# Nanobody variants against Protein Syd

The target was Protein Syd from Idiomarina loihiensis.

Target sequence: MKTLEESIDALMTRYKENVPVRYTEYVEEWNSPIYGTVIDENTVEWTPCRQPEALNFDDLESALEMSFHQSIKTLFGRWYAGDLALDYQGHTISLLQTQSAEDGERLLENITGHILMKRRLKQPETVFIGLGSEDDGLLVTIDNQSGAVGLEWVGKEQHDVLSDSLAAWLDNCQPQVETDKNS

Starting nanobody, numbered sequentially along the chain: EVQLVESGGGLVQAGGSLRLFCAASGFTVSYNYMAWLRQAPGKRREWVALILATGRTDYADSVKDRFTISRDNAKNTVSLQMNSLKPEDTAIYFCAAKTIYPFHKTEYDYWGQGTQVTVSS

Folding the sequences together gives this model.
Amino acid sequence: MKTLEESIDALMTRYKENVPVRYTEYVEEWNSPIYGTVIDENTVEWTPCRQPEALNFDDLESALEMSFHQSIKTLFGRWYAGDLALDYQGHTISLLQTQSAEDGERLLENITGHILMKRRLKQPETVFIGLGSEDDGLLVTIDNQSGAVGLEWVGKEQHDVLSDSLAAWLDNCQPQVETDKNS
Amino acid sequence: EVQLVESGGGLVQAGGSLRLFCAASGFTVSYNYMAWLRQAPGKRREWVALILATGRTDYADSVKDRFTISRDNAKNTVSLQMNSLKPEDTAIYFCAAKTIYPFHKTEYDYWGQGTQVTVSS
């Protein structure tokens, strides 16, 4: 049985092996540690690197008076990376990552907004970790109490539980490999 | 469909006040980032004020202490109170929104058509 850290690292290794050149939006102000060759004013090559200090959730936990499930903190605190384009059971998923400390601050603000919305709607608290690439408004989330990975429309509760744990779910995700246009 | 519609622009003398309104439909202002930006003739668009889902606000230095962004969750509107107006505040003012979910790479996902503010000396 793999630890969550092992599952994340294995996925990152599979991603680098299967997507040998990786592109993301270039945000010069971030000066992200993942940036490599700048392709143009909007596009840069990237390579993942370990966060020297994990993204810190302590202030957010204090402000929201809650504890985040450890899998959420581990996912967003282990690597700086671009978002990972993944296949899960034939469906396209974008797994979210942070590219820099500044990007991490942006993520925490967005998570705050999501939690406040869940509270106003009186829904179980979840945290988004991915986006359904085919449908605006489809999220992959972690239920904060149970750690279950599921699908959720913005403003709704999880409607489909994909896995009891993030580690198990990640082990069943594969990098989305670009194919020739005639396949 | 998401729509943002600005109103409240017009002509005002220097030192005067105006209040702009942005009515939103197709999404909820309190769950998202809402902002005001402006563009003076021949200049780049610049942000003016923002309000986060948390209710936290921030302002450009040029308008700090003169402008106040607020929202009315019941009416699903955002407003910009502009006091002590200067000729330099003359611009088209835009309401903009960004969802907290990174479906798009642009800084703002939705924009209003803009409302003209003219401050005469």
């Amino acid at each position: 049985m793999k630890t969550l850290e092992e599952s994340i690292d294995a996925l990152m290794t599979r991603y680098k092996e299967n997507v040998p050149v990786r592109y993301t939006e270039y945000v010069e102000e971030w000066n992200s540690p993942i940036y490599g060759t700048v392709i143009d004013e909007n596009t840069v090559e990237w390579t993942p690197c370990r966060q020297p200090e994990a993204l810190n959730f302590d202030d957010l936990e204090s402000a929201l008076e809650m504890s985040f499930h450890q899998s959420i903190k581990t996912l967003f605190g282990r690597w700086y990376a671009g978002d990972l384009a993944l296949d899960y059971q034939g469906h396209t998923i974008s797994l979210l990552q942070t590219q820099s400390a500044e990007d991490g601050e942006r993520l925490l603000e967005n998570i705050t907004g999501h939690i406040l919305m869940k509270r106003r709607l009186k829904q179980p608290e979840t945290v988004f970790i991915g986006l359904g690439s085919e449908d605006d408004g489809l999220l992959v989330t972690i239920d904060n109490q149970s750690g279950a990975v599921g699908l959720e429309w913005v403003g709704k509760e999880q409607h489909d539980v994909l896995s009891d744990s993030l580690a198990a779910w990640l082990d069943n995700c594969q990098p989305q490999v670009e194919t020739d246009k005639n396949s | 469909e998401v729509q943002l519609v600005e109103s409240g622009g017009g002509l005002v003398q220097a030192g005067g006040s105006l209040r702009l309104f942005c009515a939103a439909s197709g999404f909820t202002v309190s769950y998202n980032y809402m902002a005001w930006l402006r563009q003076a003739p021949g200049k780049r668009r610049e942000w003016v004020a923002l309000i986060l889902a948390t209710g936290r606000t921030d302002y450009a230095d040029s308008v700090k202490d003169r402008f106040t962004i607020s929202r009315d969750n019941a009416k699903n509107t955002v407003s910009l109170q502009m006091n002590s107006l200067k000729p330099e505040d003359t611009a088209i003012y835009f309401c903009a929104a960004k969802t907290i979910y990174p479906f798009h790479k642009t800084e703002y996902d939705y924009w209003g058509q803009g409302t003209q503010v003219t401050v005469s000396s």

All structures and outcomes reflect computed predictions of the interface, and none has experimental support.

(1) The first candidate changed F to W at position 103 and H to Y at 104 of the starting nanobody, the initial template. In CDR3, F103 had rested against target L131, D136, G137 and L139, while H104 grazed D136. The calculation disfavored the pair. No reliable pose emerged, so neither replacement could be singled out.

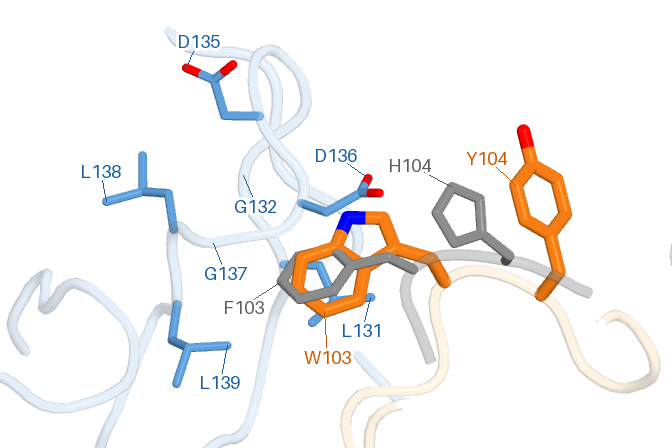
F to W at 103 and H to Y at 104 near target L131, D136 and L139, with old side chains gray, new ones orange and target residues blue. These views use one predicted model apiece and draw its polar contacts as dashes; the discussion ignores those that don't recur across predictions.

(2) Y to M at position 101 was combined with F to E at 103. Binder Y101 had hydrogen-bonded to target H114 and contacted F128, L139 and V154, beside the patch under binder F103. These replacements were predicted to destabilize the complex greatly, and the binder could not be placed with confidence. Removing two rings from a largely nonpolar surface while adding a charge was probably costly.

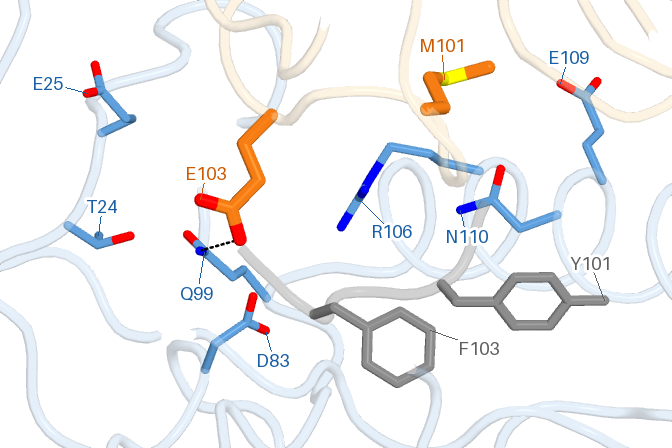
Y to M at 101 and F to E at 103, with the old binder overlaid on the new pose near target E25, D83 and R106.

(3) The next candidate carried P to A at position 102 and H to R at 104. Proline had touched target L96 and L131, whereas histidine scarcely reached D136. The calculation favored this candidate, which became the template. In a shifted pose, A102 had no lasting contact, but R104 formed salt bridges with target D83 and D103, hydrogen-bonded to the Q97 backbone and lay against W30 and Q99. Binder F103 moved toward target L96, D103 and R106. Charge pairing plausibly helped, although removing proline may also have let the loop rearrange.

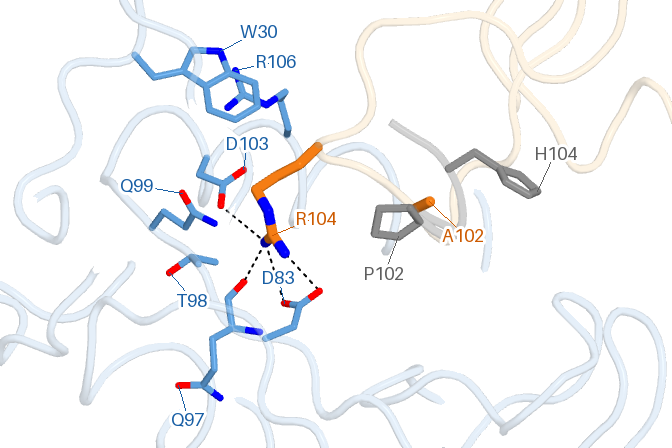
P to A at 102 and H to R at 104, with the old binder overlaid on the new pose near target W30, D83 and D103.

(4) Y to L at position 31 altered a CDR1 residue that leaned on target M117. The replacement was disfavored. Leucine kept that contact, but binder R104 lost its hydrogen bond to target Q97 amid other shifts. The smaller side chain may have supported the pose less well.

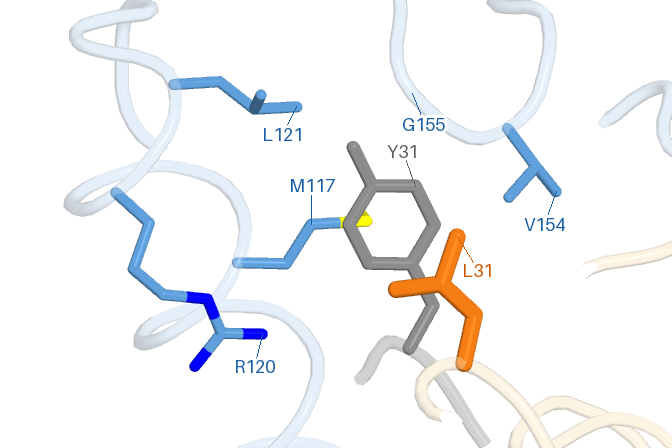
Y to L at 31 near target M117, R120 and L121.

(5) I to M at position 100 was paired with A to P at 102. Isoleucine had contacted target N110, G113 and H114 in the starting design, and alanine had no steady partner. Severe destabilization was predicted, with no dependable pose. Flexible methionine may have fitted poorly, or the restored proline may have conflicted with the shifted loop.

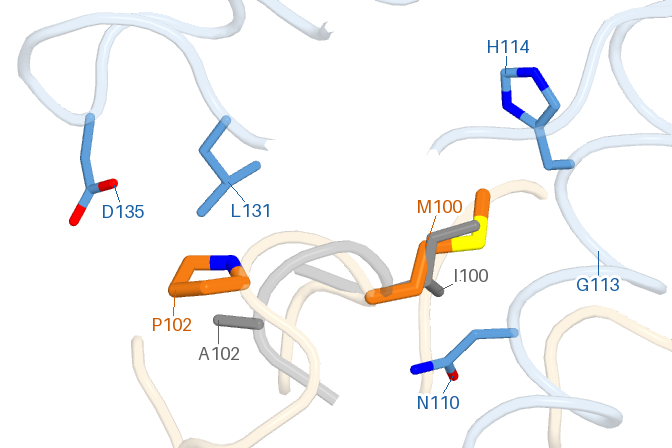
I to M at 100 and A to P at 102 near target N110, H114 and L131.

(6) In CDR2, T to Y at position 54 replaced a residue touching target T112. The calculation disfavored the change. Tyrosine reached target E109 and L116 as well as T112, while binder F103 left target L96. The broader local contact brought no benefit, and the contacts did not clearly show why.

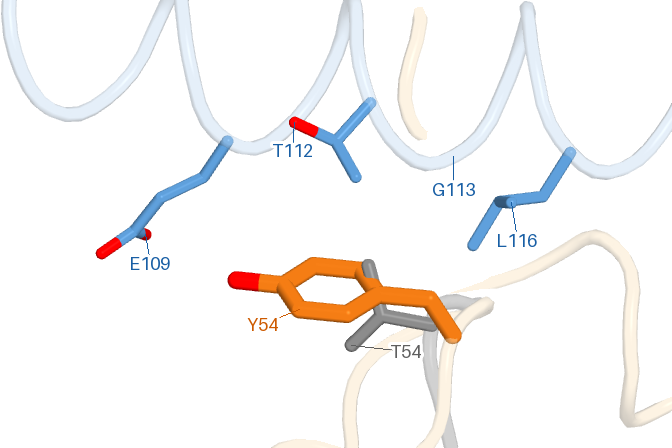
T to Y at 54 beside target E109, T112 and L116.

(7) A to S at position 53 added a hydroxyl to a residue that only brushed target G113. Predicted stability was essentially unchanged, and the template was retained. Serine remained just as peripheral, apparently finding no hydrogen-bond partner on the target.

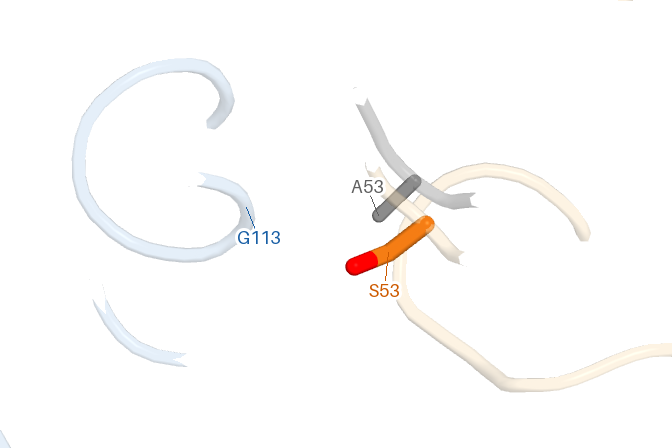
A to S at 53 beside target G113.

(8) Y to W at position 31 enlarged the ring resting on target M117. This replacement was predicted to stabilize the complex and was carried forward. Tryptophan kept M117 and extended to target L121, V154 and G155. Its broad indole probably covered this nonpolar patch better than tyrosine or leucine could.

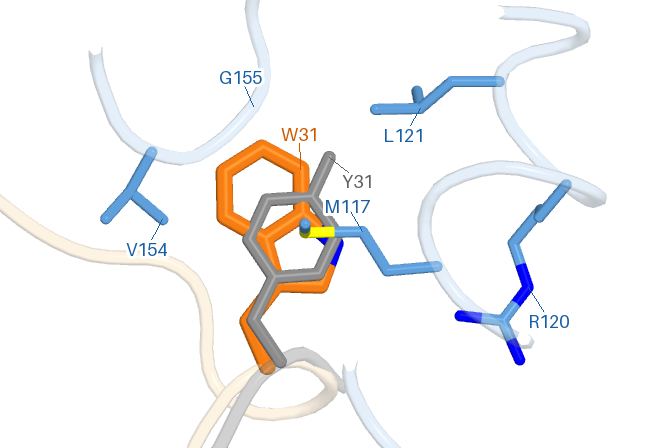
Y to W at 31 near target M117, L121, V154 and G155.

(9) This candidate combined Y to V at position 101 with F to Y at 103. In the template, Y101 hydrogen-bonded to target H114 amid F128, L131, L139 and V154, and F103 touched target D103 and L107. The pair was strongly disfavored and yielded no trustworthy pose. As in candidate 2, losing the ring and hydroxyl at 101 was a likely cause, though it was not isolated.

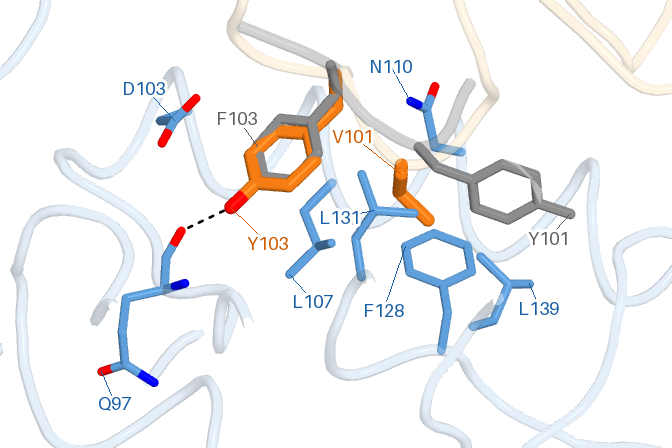
Y to V at 101 and F to Y at 103 near target D103, L107, F128 and L139.

(10) W to L at position 31 accompanied F to Y at 103. Tryptophan had covered target M117, L121, V154 and G155, and phenylalanine had met D103 and L107. The calculation predicted a large loss of stability. Binder Y103 gained hydrogen bonds to target D103 and the Q97 backbone, but binder L31 reached only M117 and V154. Reduced coverage at 31 would fit candidate 4, although tyrosine may have contributed.

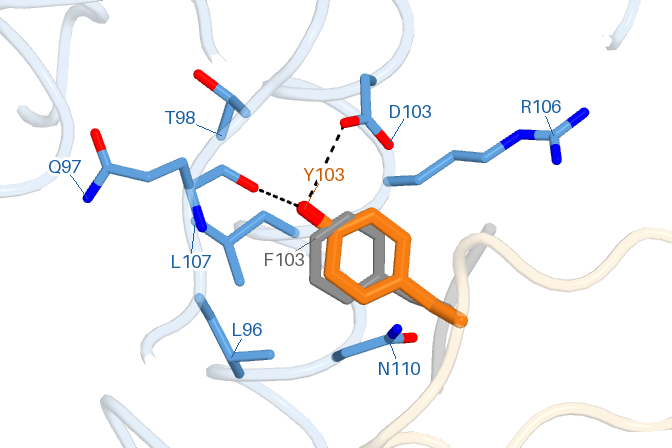
F to Y at 103 near target Q97, D103, R106 and L107.

(11) I to V at position 100 shortened a residue that lay against target N110 and H114 and hydrogen-bonded to N110 through its backbone. Although it removed just one carbon, the replacement was heavily disfavored. Valine kept the backbone bond but touched G113 instead of H114. New backbone bonds appeared elsewhere, yet binder Y101 lost its bond to target H114, and binder R56 lost its salt bridge to target E109. Isoleucine seemed to hold the surrounding interface in register.

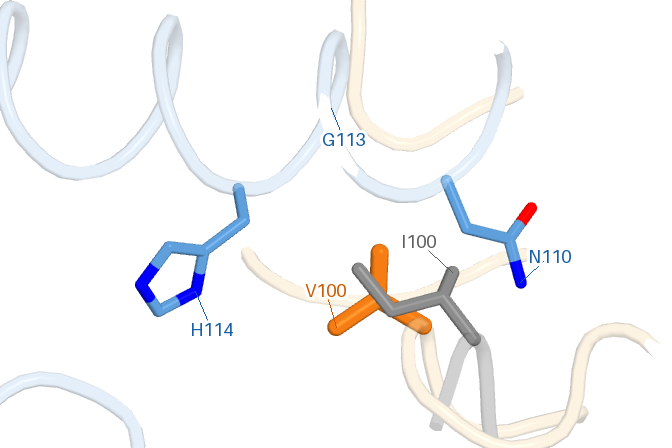
I to V at 100 beside target N110, G113 and H114.

(12) L to H at position 52 was introduced with F to W at 103. Leucine had contacted target E109, and phenylalanine D103 and L107. Favored by the calculation, this candidate became the template. Binder H52 kept E109 and hydrogen-bonded to target N110, while binder W103 hydrogen-bonded to target D103 and lay along R106 and L107. Rings able to hydrogen-bond plausibly suited this partly polar helix, but their contributions were not separated. W103 had also appeared in disfavored candidate 1, with different neighbors and before the pose shifted.

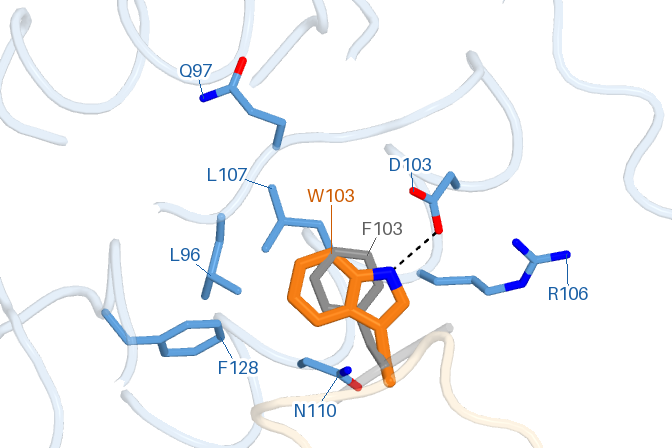
F to W at 103 near target D103, R106 and L107.

(13) I to F at position 100 came with W to F at 103. Isoleucine had sat against target N110 and H114, and tryptophan had bonded to D103 beside R106 and L107. The predicted complex was much less stable. Binder F100 reached target H114, F128 and V154, F103 lacked the hydrogen bond, and binder H52 lost target E109 and N110. The bulkier ring at 100 may have displaced CDR2, compounding the loss at 103.

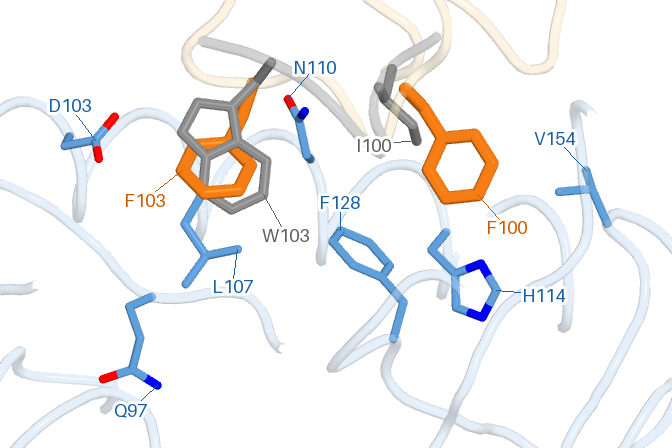
I to F at 100 and W to F at 103 near target D103, N110, H114 and F128.

(14) T to N at position 54 altered a residue touching target E109 and T112. The replacement was predicted to destabilize the complex. Asparagine kept only T112, binder H52 lost target E109 and N110, and binder E107 approached the like-charged target E25. Together with the tyrosine result, this suggested that compact, branched threonine fitted the site better.

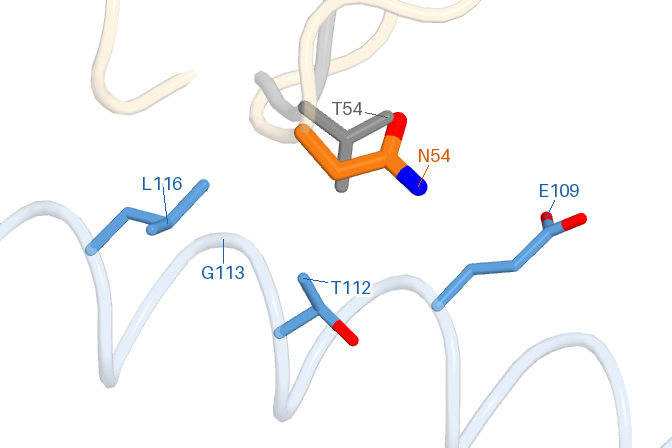
T to N at 54 beside target E109, T112 and L116.

Candidate 12 ranked best overall. It was strongly favored over the starting nanobody, and its interface was modelled with confidence. It carried Y to W at position 31, L to H at 52, P to A at 102, F to W at 103 and H to R at 104.

Final sequence: EVQLVESGGGLVQAGGSLRLFCAASGFTVSWNYMAWLRQAPGKRREWVALIHATGRTDYADSVKDRFTISRDNAKNTVSLQMNSLKPEDTAIYFCAAKTIYAWRKTEYDYWGQGTQVTVSS

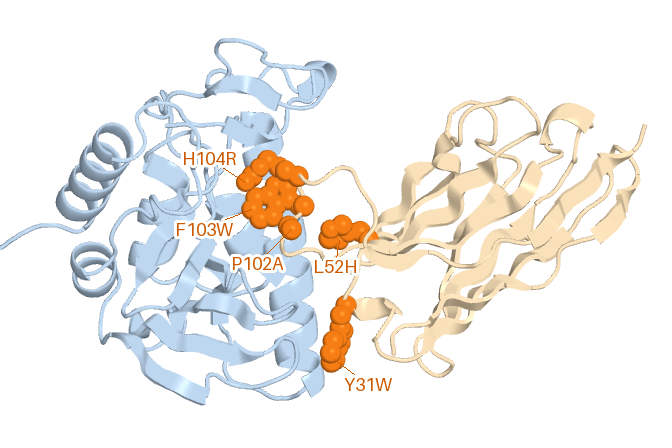
The final complex, with the target pale blue, the binder pale orange and side chains that differ from the start as orange spheres.

The predictions favored a binder anchored by CDR3. They preferred isoleucine at 100 against target N110 and H114, and tyrosine at 101 bonding to H114 amid nonpolar residues. The best combination added tryptophan at 103, bonding to target D103, and alanine at 102 with arginine at 104, whose charge paired with target D83 and D103. Binder T106 also bonded to target E25. Outside CDR3, the favored arrangement placed a large aromatic at 31 on the target M117 patch, with histidine at 52, threonine at 54 and arginine at 56 around target E109, N110 and T112. The calculation disfavored leucine at 31, tyrosine or asparagine at 54, and every candidate that replaced binder I100 or Y101, although among those only valine at 100 was examined alone.